Scientist: The target is the molybdopterin synthase sulfur carrier subunit from Bacteroidota: MSTHPNNQSPEAKPFKDMKIHTFGAAKDITGSAMIDFPVEETFVKVKDLKSLLFQKYPELVHLPSLAISVNLFYASEETMVNKHDEVALIPPVSGG

The starting design is an 85-residue minibinder: PLDFDPNSPEGRARLRADLQTLQDMRAFFPRVHRKLMREGRAEAAASSAGMARAIRARMARMTRSYRGIDAALVRQIRETRRLLA

How does it sit?

Colleague: Every structure and binding outcome here is computed, not measured. The binder's first helix lays Met25 and Phe28 on a largely nonpolar patch around target Phe23, Leu72 and Ile90. On either side, binder Asp24 and Lys35 form salt bridges with target Lys27 and Glu86, while binder Asp18 hydrogen-bonds to Ser94 in the target's tail.

Scientist: Does swapping binder leucine 36 to aspartate outperform the start?

Colleague: No, it is predicted to underperform. This first-helix leucine rests against target Asn71, whereas the variant has no reliable placement. A charge may be costly in that snug spot.

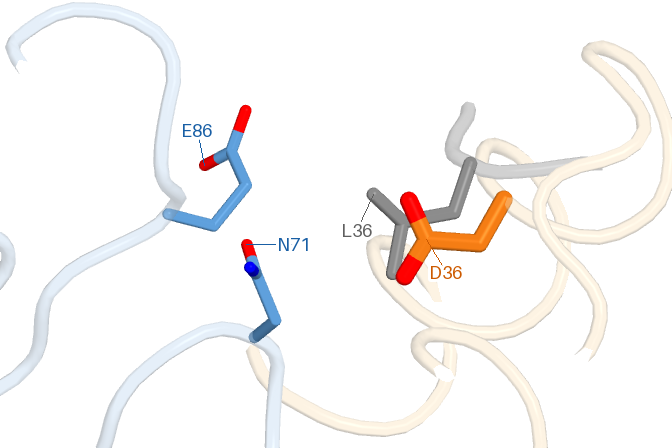
Leucine 36 (old side chain, gray) to aspartate (new, orange), overlaid on the earlier pose, with target Asn71 and Glu86 in blue. These views use one predicted model apiece and draw its polar contacts as dashes; the text follows the consensus of the predictions, so the two can differ.

Scientist: If the binder carried arginine 61 to glutamate, would binding get stronger?

Colleague: No, predicted binding stays about the same. This second-helix arginine only grazes target Gly95 and Gly96, and glutamate makes no lasting contact, so there seems little to lose.

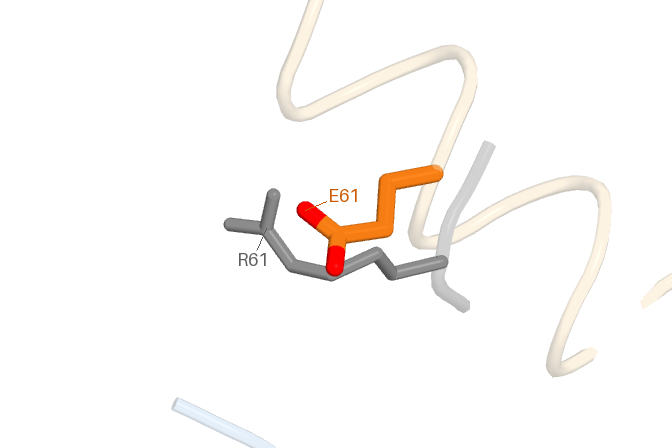
Arginine 61 to glutamate, with the old binder overlaid on the new pose.

Scientist: Would you expect phenylalanine 28 to tyrosine to help engagement?

Colleague: Yes, it is predicted to help, and it becomes the current lead. The ring keeps target His21, Phe23 and Ala88 but leaves Leu72, which binder Leu36 picks up. Binder Arg41 loses a hydrogen bond to target His84. Tyrosine preserves aromatic packing while adding a hydroxyl, though these contacts don't clearly explain the gain.

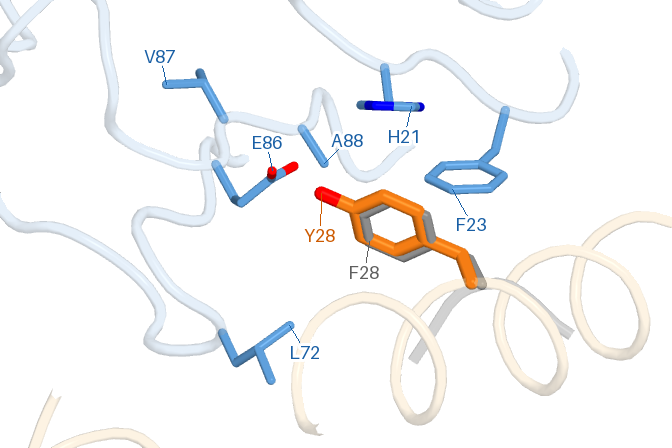
Phenylalanine 28 to tyrosine, with target His21, Phe23, Leu72, Glu86 and Ala88.

Scientist: Does arginine 58 to methionine outperform that lead?

Colleague: No, they are predicted to perform alike, so arginine stays. Both reach from the second helix to target Val93, suggesting that this contact needs no charge.

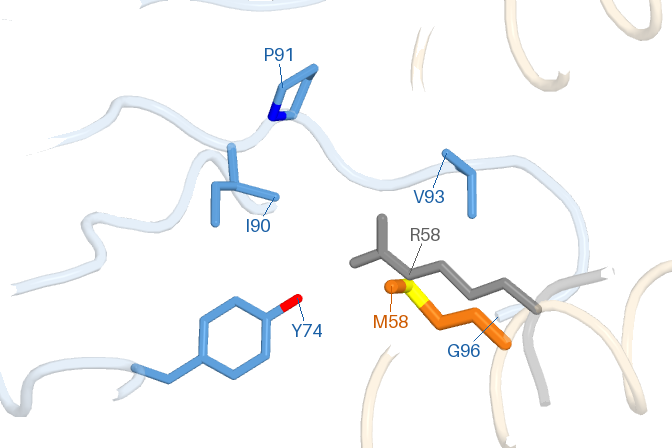
Arginine 58 to methionine, with target Tyr74, Ile90, Pro91 and Val93.

Scientist: Would lysine 35 to tyrosine strengthen binding?

Colleague: No, predicted binding weakens instead. Lysine packs against target Glu86 and pairs with its charge. Tyrosine cannot form that salt bridge, which may be why the variant's pose is uncertain.

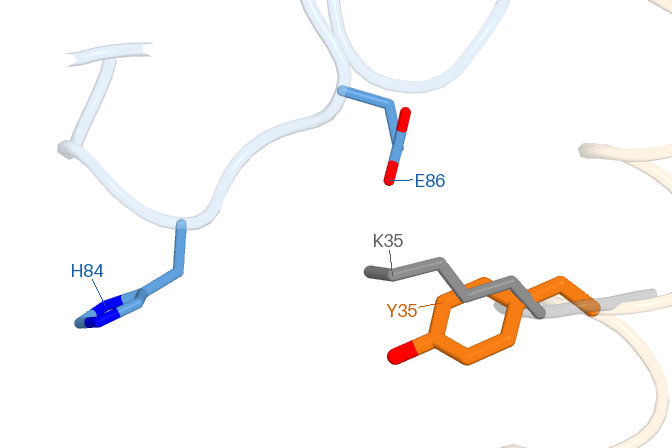
Lysine 35 to tyrosine, with target His84 and Glu86.

Scientist: Would leucine 36 to histidine help the binder engage?

Colleague: No, it is expected to hinder engagement. Leucine now touches target Asn71 and Leu72, and with histidine no convincing arrangement emerges. As with aspartate, a polar group may suit this spot poorly.

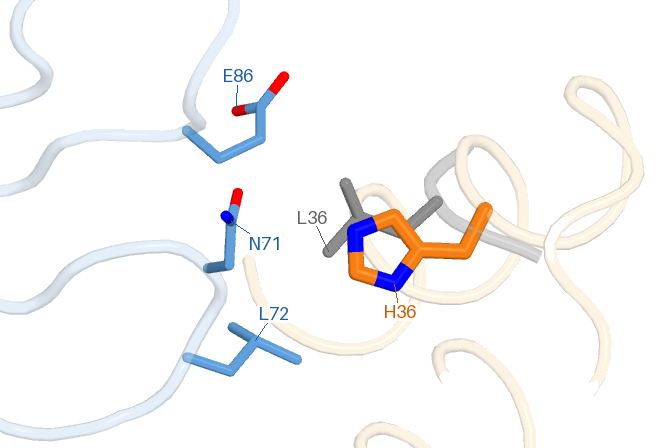
Leucine 36 to histidine, with target Asn71, Leu72 and Glu86.

Scientist: Does lysine 35 to phenylalanine outperform the current lead?

Colleague: No, it is predicted to underperform by a wide margin. Again the partner for target Glu86 goes, and the binder cannot be placed reliably. A wholly nonpolar ring may suit that acid even less than tyrosine does.

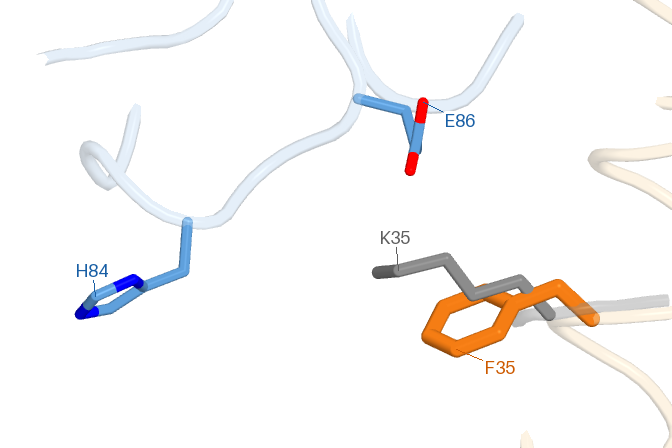
Lysine 35 to phenylalanine, with target His84 and Glu86.

Scientist: With arginine 61 to glutamine, would binding get stronger?

Colleague: No, modelled binding stays about the same. Glutamine gives up arginine's contact with target Gly96, while binder Ser47 gains a hydrogen bond to the backbone of target Asn71. The swap is not kept.

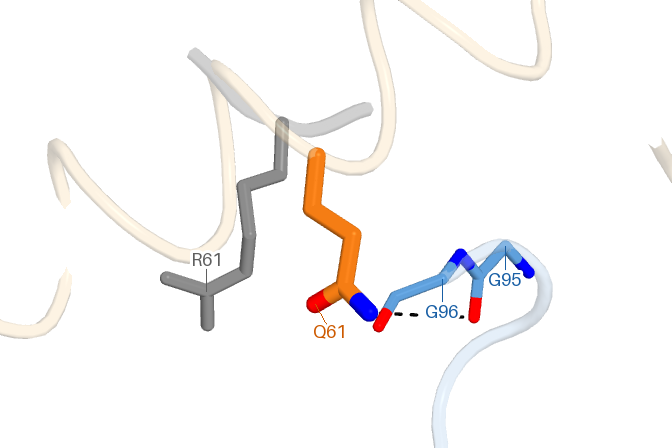
Arginine 61 to glutamine, the old binder overlaid on the new pose, with target Gly95 and Gly96.

Scientist: Would you expect tyrosine 66 to isoleucine to help?

Colleague: No, predicted engagement seems unaffected. This second-helix tyrosine hydrogen-bonds to target Ser94 and lies against Gly95. Isoleucine does neither, so those contacts appear dispensable.

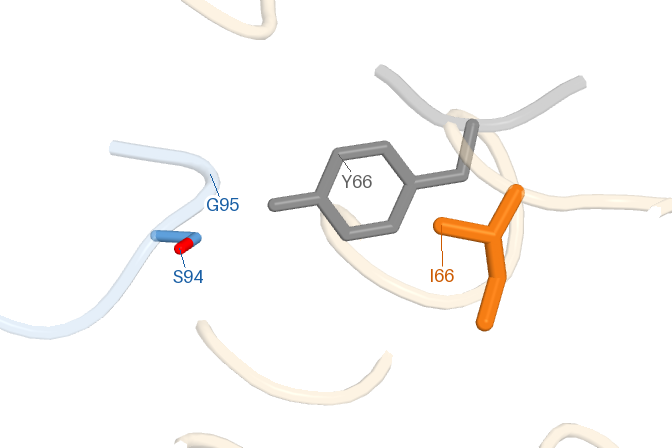
Tyrosine 66 to isoleucine, with target Ser94 and Gly95.

Scientist: Does tyrosine 66 to histidine outperform the current lead?

Colleague: No, the predictions are alike. Histidine also lets go of the tail, while binder Leu2 meets target Ser94. The lead still carries only the Tyr28 swap.

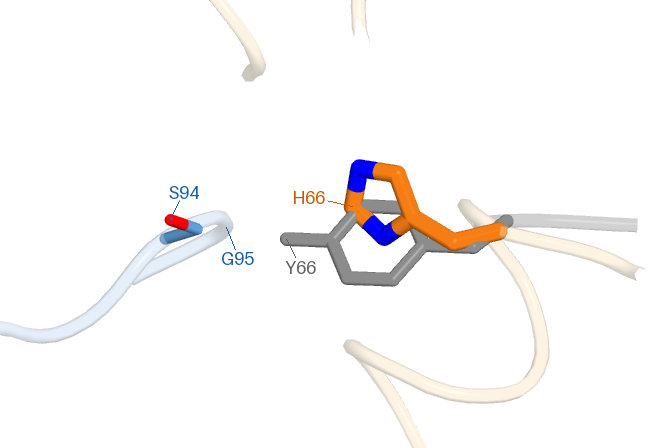
Tyrosine 66 to histidine, with target Ser94 and Gly95.

Scientist: If the step is aspartate 24 to valine, does binding strengthen?

Colleague: No, it is predicted to weaken. Aspartate touches target Phe23 and pairs with Lys27, whereas valine leaves the pose in doubt. Losing the charge pair plausibly matters in this arrangement.

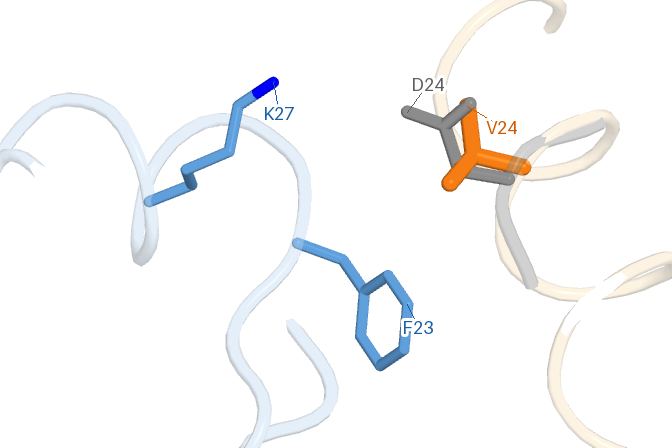
Aspartate 24 to valine, with target Phe23 and Lys27.

Scientist: Would arginine 14 to glutamate help engagement?

Colleague: No, computed engagement seems unchanged, so arginine stays. From the first helix it just brushes target Ser94. Glutamate hydrogen-bonds to that serine, but may simply be trading away a similar bond to water.

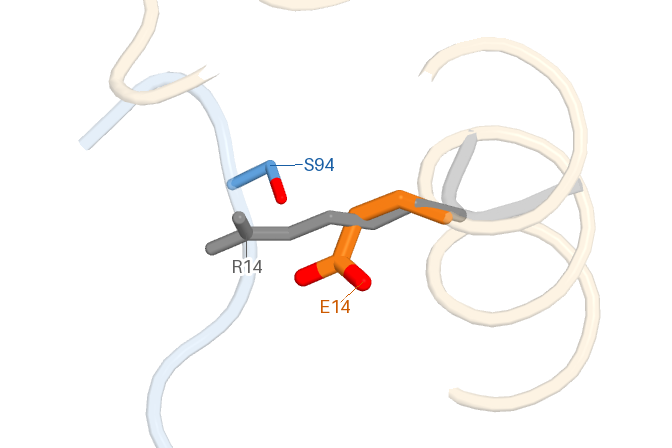
Arginine 14 to glutamate, with target Ser94.

Scientist: Does proline 30 to alanine outperform the current lead?

Colleague: Yes, it is predicted to, and it joins Tyr28 in the lead. Neither side chain holds the target. But proline lacks the backbone hydrogen a helix uses, so alanine may steady the first helix and position its neighbours. Binder Tyr28 gains a hydrogen bond to target Glu86, and binder Arg61 to the backbone of target Gly95.

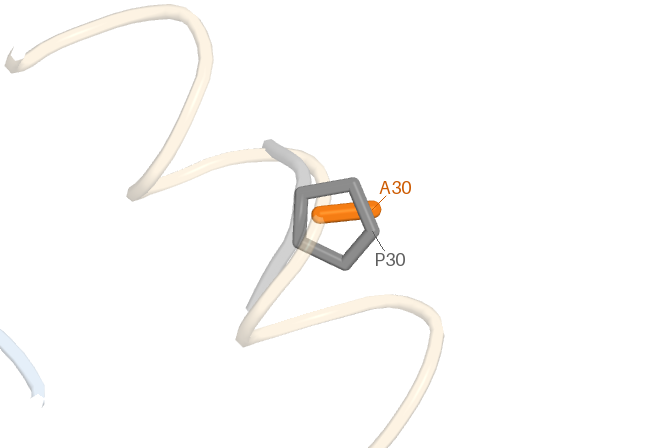
Proline 30 to alanine, with no target residue near enough to draw.

Scientist: Would serine 47 to alanine make binding stronger?

Colleague: No, predicted binding is about the same, and serine stays. This loop residue lies against target Phe73. Alanine touches Leu72 as well, apparently to little effect.

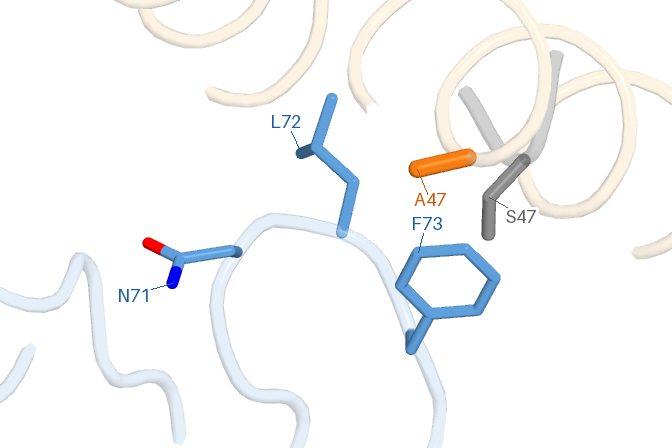
Serine 47 to alanine, with target Asn71, Leu72 and Phe73.

Scientist: Would you expect leucine 36 to proline, together with arginine 58 to leucine, to help?

Colleague: Yes, the pair is predicted to help greatly, and both are carried forward. Leucine 36's contacts with target Asn71 and Leu72 go, as do arginine 58's packing and backbone hydrogen bond with target Val93. Neither replacement stays in touch with the target.

Instead, the binder repositions. Its Leu22 reaches target Val93, its Phe29 moves from target Leu72 to Ser69, and its His33 takes up Leu72. The bonds from binder Asp24 to target Lys27 and from binder Tyr28 to target Glu86 are lost. Proline may reshape the first helix and allow a better fit, but this step cannot separate the two swaps.

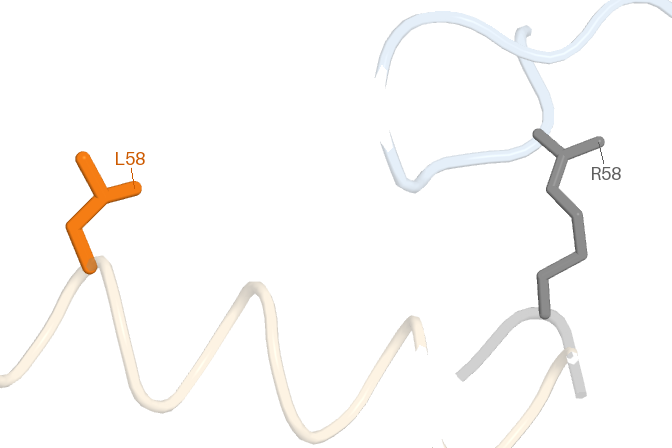
Arginine 58 to leucine, with the old binder overlaid on the new pose.

Scientist: Does alanine 49 to proline outperform this lead?

Colleague: No, they are predicted to perform alike, so alanine stays. Neither makes a lasting target contact, and this early part of the second helix seems to tolerate proline.

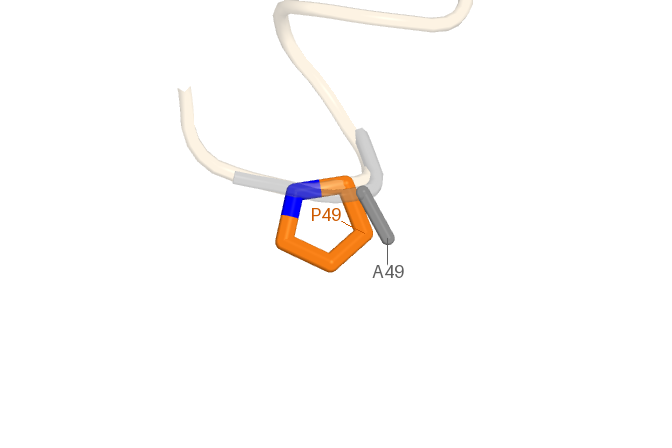
Alanine 49 to proline, with no target residue near enough to draw.

Scientist: Which design comes out best?

Colleague: The one carrying Tyr28, Ala30, Pro36 and Leu58, predicted to bind far better than the start, with a confidently modelled interface: PLDFDPNSPEGRARLRADLQTLQDMRAYFARVHRKPMREGRAEAAASSAGMARAIRALMARMTRSYRGIDAALVRQIRETRRLLA

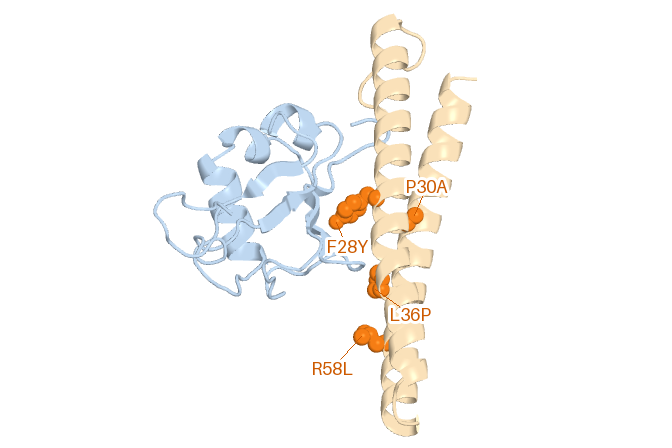
The final complex, with the target pale blue, the binder pale orange and the changed side chains as orange spheres.

Scientist: So what does this target want from a binder?

Colleague: The predictions favor a helix with a mostly nonpolar face. Binder Thr21, Leu22 and Met25 cover target Phe23, Ile90 and Val93. Tyrosine is preferred to phenylalanine at 28, against target His21, Phe23 and Ala88, while binder Phe29, Val32 and His33 extend the face toward target Ser69 and Leu72. From the second helix, Met62, Ser65, Tyr66 and Ile69 cover target Leu72 to Tyr74. Many of these roles rest on modelled contacts alone.

At the edges, the predictions favor polar partners: binder Asp18 for the backbone of target Ser94, and a positive side chain for target Glu86, supplied by Lys35 in the earlier pose and Arg31 in the final one.

In the earlier pose they disfavor aromatic rings at binder position 35, aspartate or histidine at 36, valine at 24 and proline at 30. Proline needs judging by location, since the best design has one at 36. Swaps at 14, 61 and 66, beside the target's tail in that pose, make little predicted difference.